Student: The site on this target, a bacterial ubiquitin Mut7-C domain-containing protein, includes the only histidine in its sequence. The binder is an antibody Fv.

Target: MAKQTRIFLYGSLRPDIAQESMREYLQQNPLPLTDLLKRLPVRAERVQLVMVNHKAVPFDYAVCPGDRVALFPREYMIFADWKNFRS

Starting design: VH: EVQLVESGGGLVKPGGSLRLSCAASGFTFSSAYMNWVRQAPGKGLEWVGRIITKSAGAPTDYAAPVKGRFTISRDDSKNTLYLQMNSLKSEDTAVYYCTTERYDYSTGEVSSYWGQGTLVTVSS VL: QSVLTQPPSVSGAPGQRVTISCTGSSSDSGGFIGYYWYQQLPGTAPKLIIYGNNKRASGVPDRFSASKSGPSASLAITGLQAEDEADYYCQSFDLGEDFTTVFGTGTKVTVL

Predicted complex (target, then binder):
């Protein structure tokens, strides 16, 4: 079933010109997180944490159609509860 | 001893502008993210925005009611946080606090530091 | 619009237990992660009492405790004492379109 997967870029991952924090992606099949990152206008090495449906996920996670994907850059590691962002 | 001291509050007319300062001491300011939080008289706490370190490009986040009107900046050479408030409304009347959290990796403890606040009154 | 709803007030006699709920509601947000609790005595800046959902800040007595279940968090004060009379706020992070901080609506604790 094809569904809109929503991808949110935070902090320094946002393109200055676009001003948009969210992108939509019509997805039919599960897609490895590593492949999803290659399709985004960000360098994968700048992404420090990925949360899918409000839970931190490992790099081998398969993103399903309709998932909510949040990408965080390195600067968010200084928050006091950073460890709680990881499952 | 961590200290945060806000200044620059006062009376301003609707549509006006005001710049708040927060002087920081007792910690490495350049390594800390900083927040502004406000509290209208007799009301609850409302987060205004944050700024992250210059090493990360000083990215900012804002609450919806102030986005586009308020700008947070920092001067690490002066250990000072700023809040530029433009297009002020009566709803912006509040005590404004600067605040930060620090994590002690050796103890695992979190500490929260708040200034005394500075009052901004927006009234015709 | 991200909202953390708390009861406006709770009360108890000295020695009793009170609880304060903090419930998130948002139609388009990413959900709330990480819960903090603050105590604000009259005329003072807020003081952190709970971080990381359930961990007490330094110097906070163990009669303060907290827990989280999904979008809901709860603060409990056992052995209620007169000095516990204050306003209490939960706080969380919202993973919406922006990464924002959200304070709860606040709860006044009255010691009878």
């Amino acid at each position: 079933m094809a569904k809109q997967t929503r991808i949110f870029l935070y902090g320094s991952l946002r393109p200055d010109i676009a001003q948009e924090s969210m992108r939509e992606y019509l997805q039919q099949n599960p897609l490895p997180l590593t492949d999803l990152l290659k399709r985004l206008p960000v360098r994968a090495e700048r992404v420090q944490l990925v949360m899918v449906n409000h839970k931190a996920v490992p790099f081998d996670y398969a993103v399903c159609p309709g998932d909510r994907v949040a990408l965080f850059p390195r600067e968010y590691m200084i928050f006091a509860d950073w460890k709680n962002f990881r499952s | 001893e961590v200290q945060l001291v806000e200044s620059g509050g006062g009376l301003v007319k609707p549509g006006g502008s005001l710049r708040l300062s927060c002087a920081a001491s007792g910690f490495t300011f350049s390594s800390a993210y900083m927040n502004w939080v406000r509290q209208a008289p007799g009301k609850g706490l409302e987060w205004v925005g944050r700024i992250i370190t210059k090493s990360a490009g000083a990215p900012t986040d804002y609450a919806a009611p102030v986005k586009g009107r308020f700008t947070i900046s920092r001067d690490d050479s002066k250990n000072t946080l700023y809040l530029q408030m433009n297009s002020l409304k009566s709803e912006d009347t509040a005590v404004y606090y600067c605040t930060t959290e620090r994590y002690d990796y050796s103890t695992g403890e979190v500490s929260s530091y708040w200034g005394q606040g500075t009052l901004v009154t927006v009234s015709s | 619009q991200s909202v953390l709803t708390q009861p406006p007030s709770v009360s108890g006699a000295p020695g009793q237990r009170v609880t304060i709920s903090c419930t998130g509601s948002s139609s388009d947000s990413g959900g709330f992660i990480g819960y903090y609790w603050y105590q604000q005595l009259p005329g003072t800046a807020p003081k952190l009492i709970i971080y990381g959902n359930n961990k007490r800040a330094s110097g906070v007595p163990d009669r303060f405790s907290a827990s989280k279940s999904g979008p809901s968090a709860s603060l409990a004060i056992t052995g209620l004492q007169a000095e516990d009379e204050a306003d209490y706020y939960c706080q969380s992070f919202d993973l919406g379109e922006d990464f924002t901080t959200v304070f709860g609506t606040g709860t006044k604790v009255t010691v009878l």

How do they meet?

Tutor: That histidine, H54, hydrogen-bonds to the backbone of VL G30. CDR-L3 lies against target Y10, M51 and F72, while VH meets the loop from E75 to A80. Binder residues carry VH or VL, numbered sequentially along each chain, and unprefixed residues are the target's. All structures and substitution effects here are inferred from computation rather than measured.

Student: Where does VH Y103D with VL I33M and VL G96E land relative to the start?

Tutor: Below it, by prediction. VH Y103 touched A80, VL I33 lay against M51 and F85, and the VL G96 backbone bonded to Y10 and R68. The mutant has no reliable pose, so the cause is unclear.

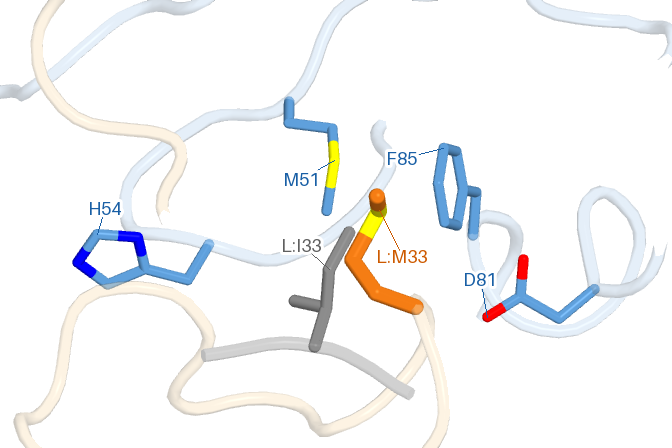
VL I33M overlaid on the earlier pose near target M51 and F85, with the old side chain gray, the new orange and target residues blue. In every panel, a dashed line is a polar contact in that particular model; a bond that most other predictions lack is treated as absent in the text.

Student: Does VH Y33T with VH E101S and VL E97D at least match the start?

Tutor: No, it is predicted to fall short. VH Y33 covered I78 and F79, VL E97 made backbone bonds with R14 and S21, and VH E101 had no stable contact. Threonine may cover less, but the new arrangement is uncertain.

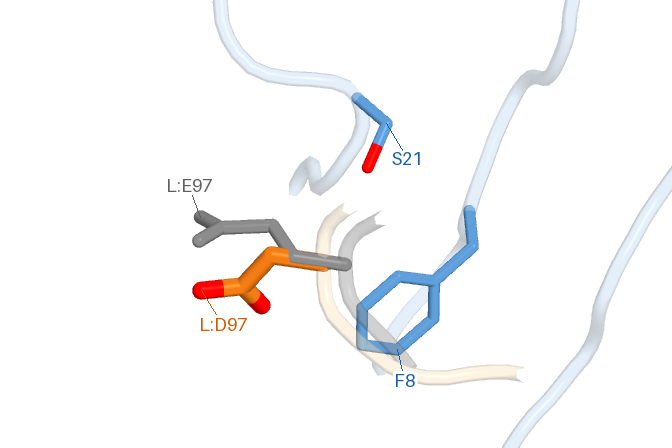
VL E97D near target F8 and S21.

Student: What do VL E97Y and VL F99L do to affinity?

Tutor: They lower predicted affinity. VL F99 sat among Y10, F72, Y76, F79 and F85, an aromatic cluster. Without a dependable pose, neither substitution can be singled out.

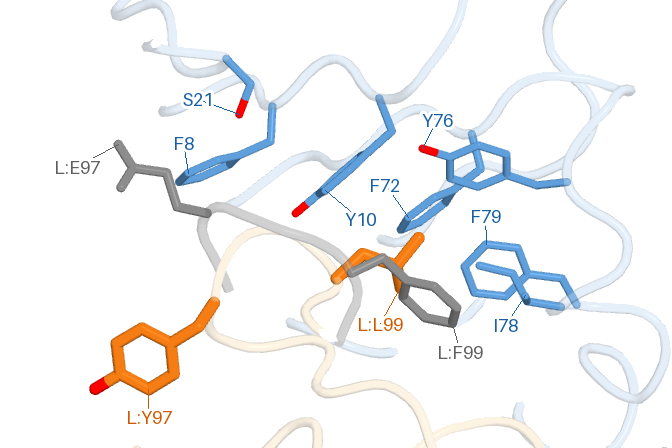
VL F99L and VL E97Y near target F8, Y10, S21 and F79.

Student: Where do VL F93I and VL L95F land?

Tutor: Far below the start, as modelled. VL F93 met F79, and VL L95 met M51 and F72. Both stay hydrophobic, so shape may matter, but the mutant cannot be placed confidently.

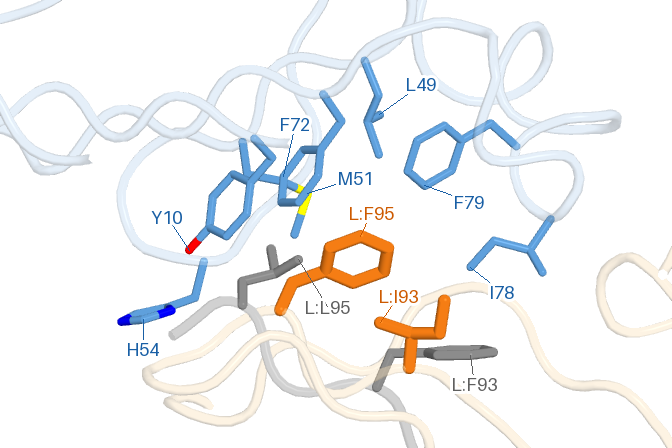
VL L95F and VL F93I near target M51, F72 and F79.

Student: Does VH Y33M with VL Y35F and VL L95Y clear the starting bar?

Tutor: Yes, it is predicted to surpass it by far, and becomes the working design. VL Y95 keeps the backbone bonds to Y10 and R68, spreads across Y10, M51, H54, R68, A70 and F72, and hydrogen-bonds to H54. A ring with a polar tip plausibly suits this hydrophobic patch edged by histidine. VH M33 keeps I78 but loses F79, and VL F35 makes no lasting contact. VL K55 also gains a salt bridge to D81, so the credit cannot be assigned to one change.

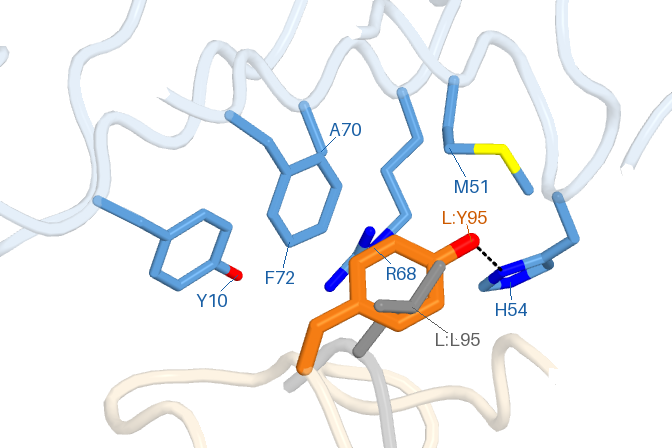
VL L95Y near target Y10, M51, H54 and F72.

Student: How do VL Y36F, VL G52R and VL Y95N affect affinity?

Tutor: Predicted affinity drops sharply. VL N95 keeps the hydrogen bonds but packs against only Y10 and F72, suggesting that polar contacts cannot replace the ring. VL F36 loses light contact with I78 and F85. The pose shifts, and VL R52 trades a backbone bond with N84 for the D81 salt bridge, which VL K55 loses.

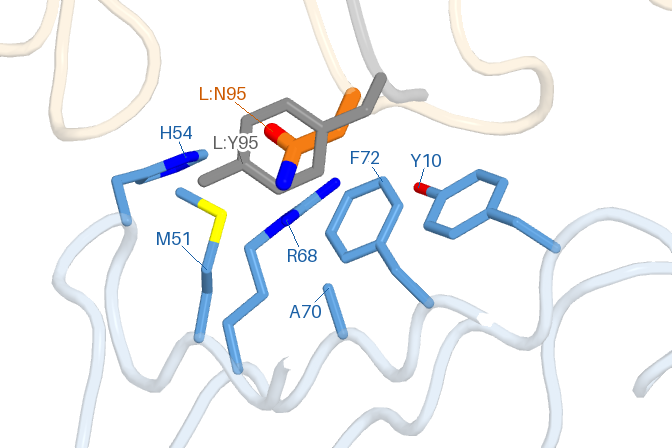
VL Y95N near target Y10, H54 and F72.

Student: Where do VL Y36D and VL K55Y land against the working design?

Tutor: Below it, in the prediction. In CDR-L2, VL Y55 rests on K83 instead of pairing with D81, VL D36 holds nothing steadily, and the pose moves. Removing a positive charge and adding a negative one probably suits acidic D81 poorly.

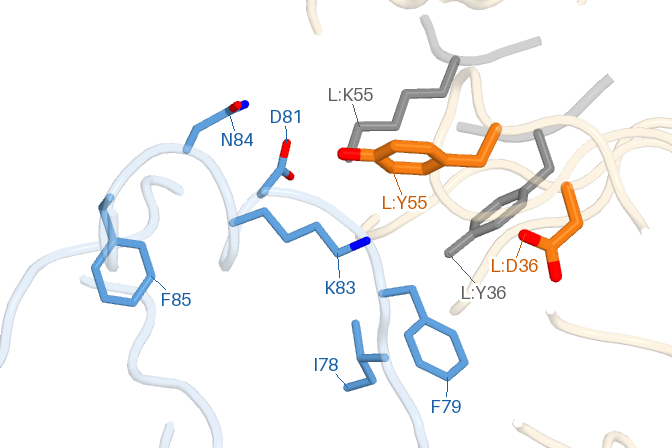
VL K55Y and VL Y36D near target D81, K83 and N84.

Student: Is VH Y105M with VL Y95V at least as good?

Tutor: No, it is computed to fall far short. VH M105 loses the tyrosine's contact with M77, and VL V95 gives up M51, H54 and A70. Valine seems too short to span the patch, though either loss could matter.

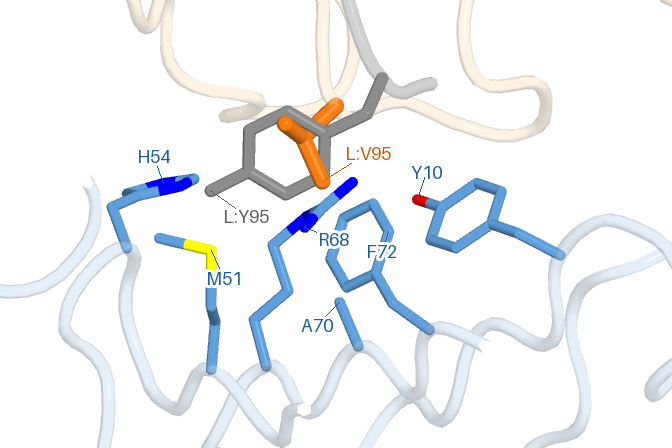
VL Y95V near target M51, H54 and A70.

Student: What do VH I52E, VH V110Y and VL E97Y do to affinity?

Tutor: They raise predicted affinity, and all are carried forward. VL E97 sat near E20, a like charge; tyrosine removes that pairing and lies on F8 and M22. VH Y110 reaches I78 where valine had no firm contact, and VH E52 still meets E75 and Y76. Added packing and reduced repulsion may both help.

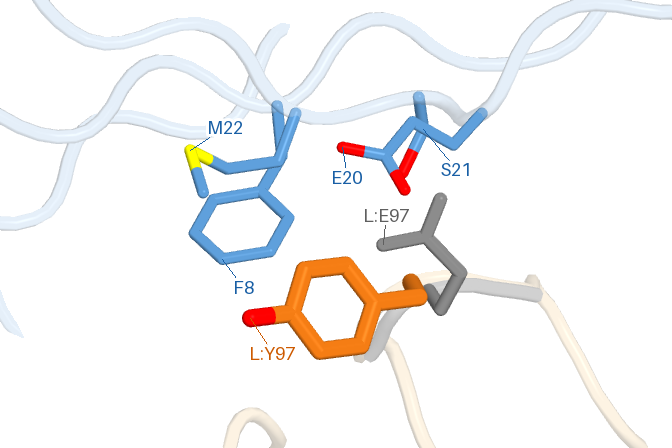
VL E97Y near target F8, E20 and M22.

Student: Where does VH E109K with VL F99L land?

Tutor: Above the working design by prediction, so both are kept. VL L99 retains Y10, Y76 and F79 while releasing F72 and I78. VH position 109 has no steady partner either way, and VH E52 gains a hydrogen bond to Y76, though close to acidic E75. These contacts do not clearly explain the gain. VL E97Y and VL F99L together set the starting design back, so context appears to matter.

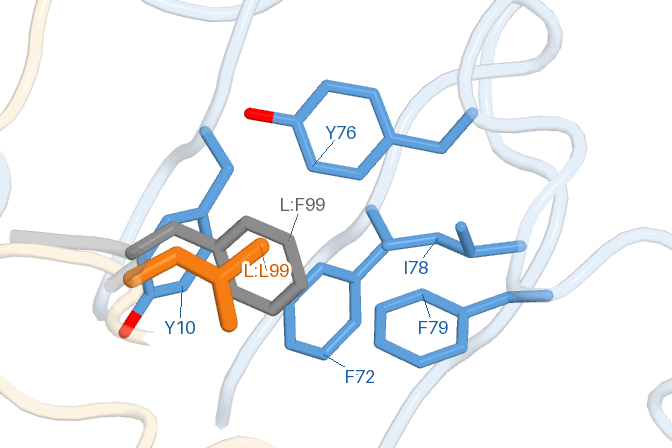
VL F99L near target Y10, Y76 and F79.

Student: Do VH E52F, VH Y110I and VL Y97E meet the new bar?

Tutor: No, they are predicted to miss it widely. VL E97 exchanges packing on F8 and M22 for hydrogen bonds with R14 and S21, VH I110 leaves I78, and VH F52 loses the Y76 hydrogen bond. The pose shifts, and the added polar contacts apparently do not compensate.

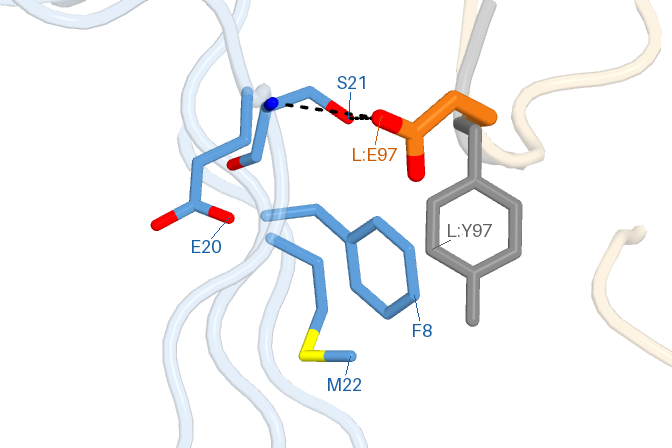
VL Y97E near target F8, S21 and M22.

Student: What happens to affinity with VH R102S, VH Y103R and VL Y51P?

Tutor: Modelled affinity falls steeply. In CDR-H3, VH S102 loses M77, and VH R103 only grazes M77 and D81, whereas tyrosine covered A80 and D81. Framework VL Y51 merely brushed D81 and N84; proline loses that and might distort the backbone.

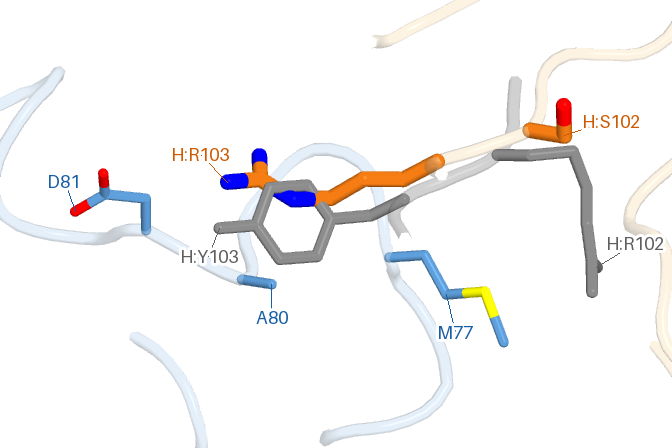
VH Y103R and VH R102S near target M77, A80 and D81.

Student: Where do VH Y103K, VL Y51L and VL Y95H land?

Tutor: Far below the working design, as computed. The replaced tyrosines met A80 and D81, the fringe at N84, and the H54 patch. Lost packing is plausible, but there is no trustworthy pose to confirm it.

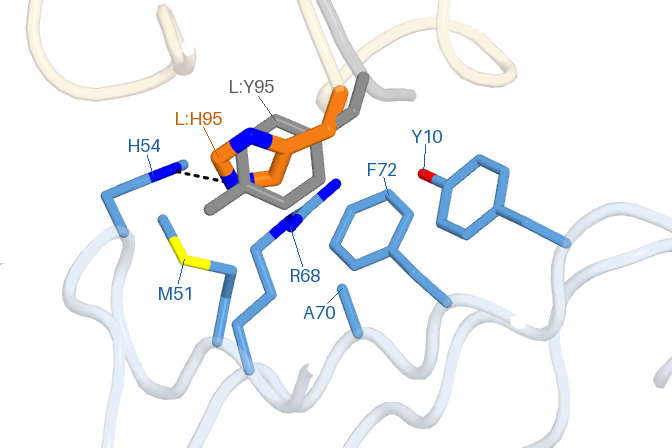
VL Y95H near target Y10, H54 and F72.

Student: Do VH S31G, VL G34S and VL G96P match the working design?

Tutor: No, the prediction is far poorer. VH S31 and VL G34 only skimmed the target, while the VL G96 backbone bonded to Y10. Proline restricts the backbone and lacks an amide hydrogen, which could disrupt that loop, although the pose is unresolved.

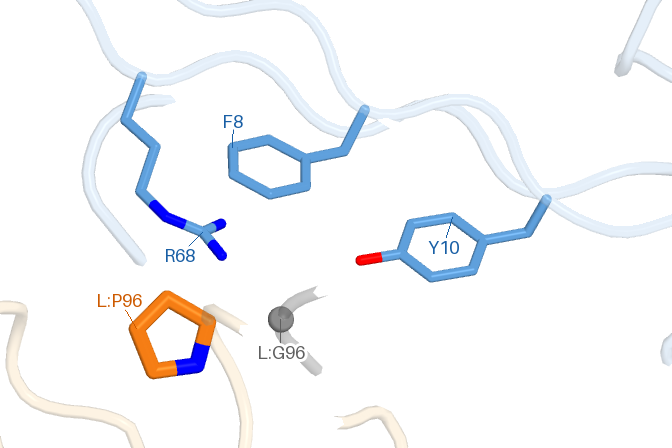
VL G96P overlaid on the earlier pose near target F8, Y10 and R68.

Student: What do VH Y105I, VL K55D and VL Y97G do to affinity?

Tutor: They greatly lower expected affinity. VH I105 loses A80, VL D55 loses the D81 salt bridge, and VL G97 loses F8 and M22, making a backbone bond to Y10 instead. Any of these losses could contribute.

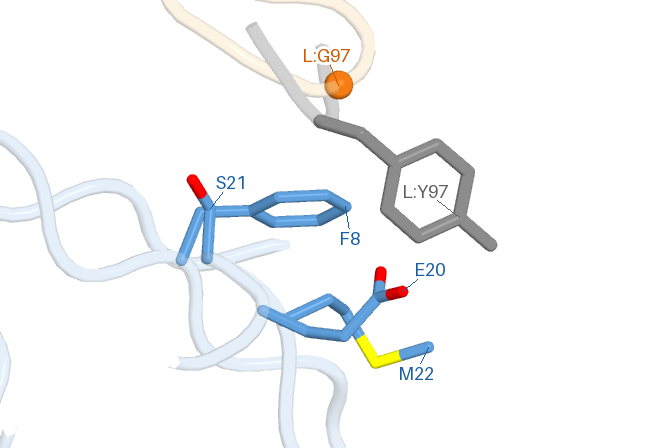
VL Y97G near target F8, S21 and M22.

Student: Where does VH M33W with VL Y95L and VL Y97E land?

Tutor: Below the working design, the prediction says. VH W33 keeps Y76 and I78, but VL L95 loses M51, R68, A70 and the H54 hydrogen bond, while VL E97 keeps only F8. Thinner CDR-L3 contact is a likely cause.

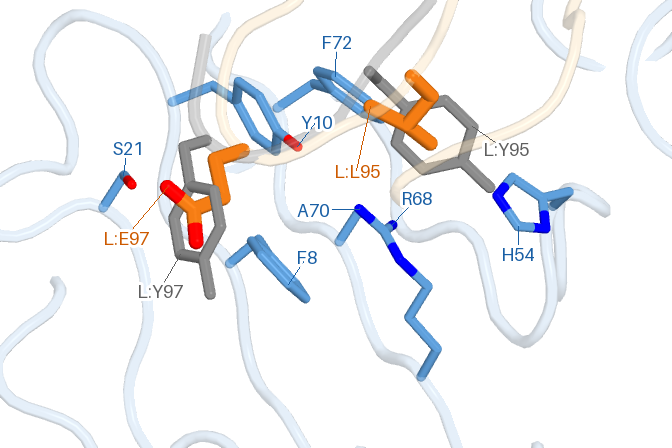
VL Y95L and VL Y97E near target F8, Y10 and H54.

Student: Does VL Y51R with VL F93R clear the bar?

Tutor: No, it is predicted to fall far short. VL Y51 was peripheral, but VL F93 pressed against I78 and F79. Burying a charge there would probably be costly, though no firm pose shows it.

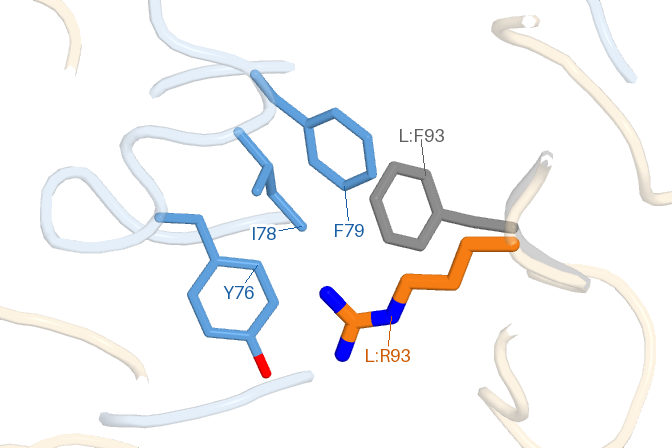
VL F93R overlaid on the earlier pose near target Y76, I78 and F79.

Student: Which design is best overall?

Tutor: The one carrying VH Y33M, I52E, E109K and V110Y, plus VL Y35F, L95Y, E97Y and F99L. It is predicted to be far better than the start, with a confidently modelled interface.

Final design: VH: EVQLVESGGGLVKPGGSLRLSCAASGFTFSSAMMNWVRQAPGKGLEWVGRIETKSAGAPTDYAAPVKGRFTISRDDSKNTLYLQMNSLKSEDTAVYYCTTERYDYSTGKYSSYWGQGTLVTVSS VL: QSVLTQPPSVSGAPGQRVTISCTGSSSDSGGFIGFYWYQQLPGTAPKLIIYGNNKRASGVPDRFSASKSGPSASLAITGLQAEDEADYYCQSFDYGYDLTTVFGTGTKVTVL

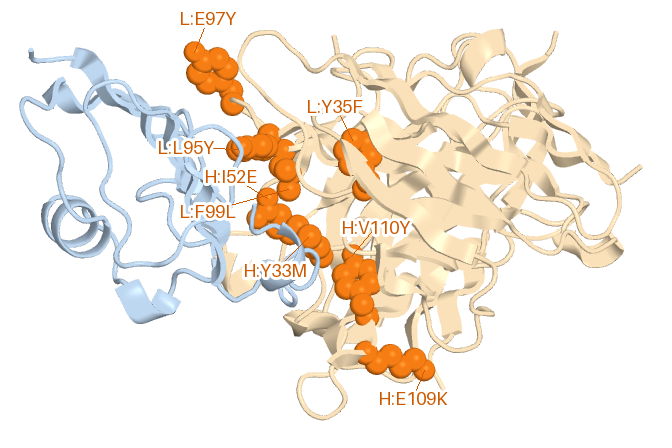
The final complex, with the target pale blue, the binder pale orange and side chains that differ from the start as orange spheres.

Student: What does this target want from a binder?

Tutor: The predictions favor broad packing by CDR-L3: tyrosine at VL 95 spanning Y10, M51, H54 and F72, tyrosine at VL 97 over F8 and M22, and glycine between them. They favor hydrophobic cover for the Y76 to A80 stretch from VL F93, VL L99, VH M33 and the tyrosines at VH 103, 105 and 110, plus lysine at VL 55 opposite D81.

They disfavor mutants that shrink VL 95, put an acid or glycine at VL 97, replace VL G96 or VL K55, or place charges at VL 93 or VH 103. Every substitution comes with others, so each preference remains an inference.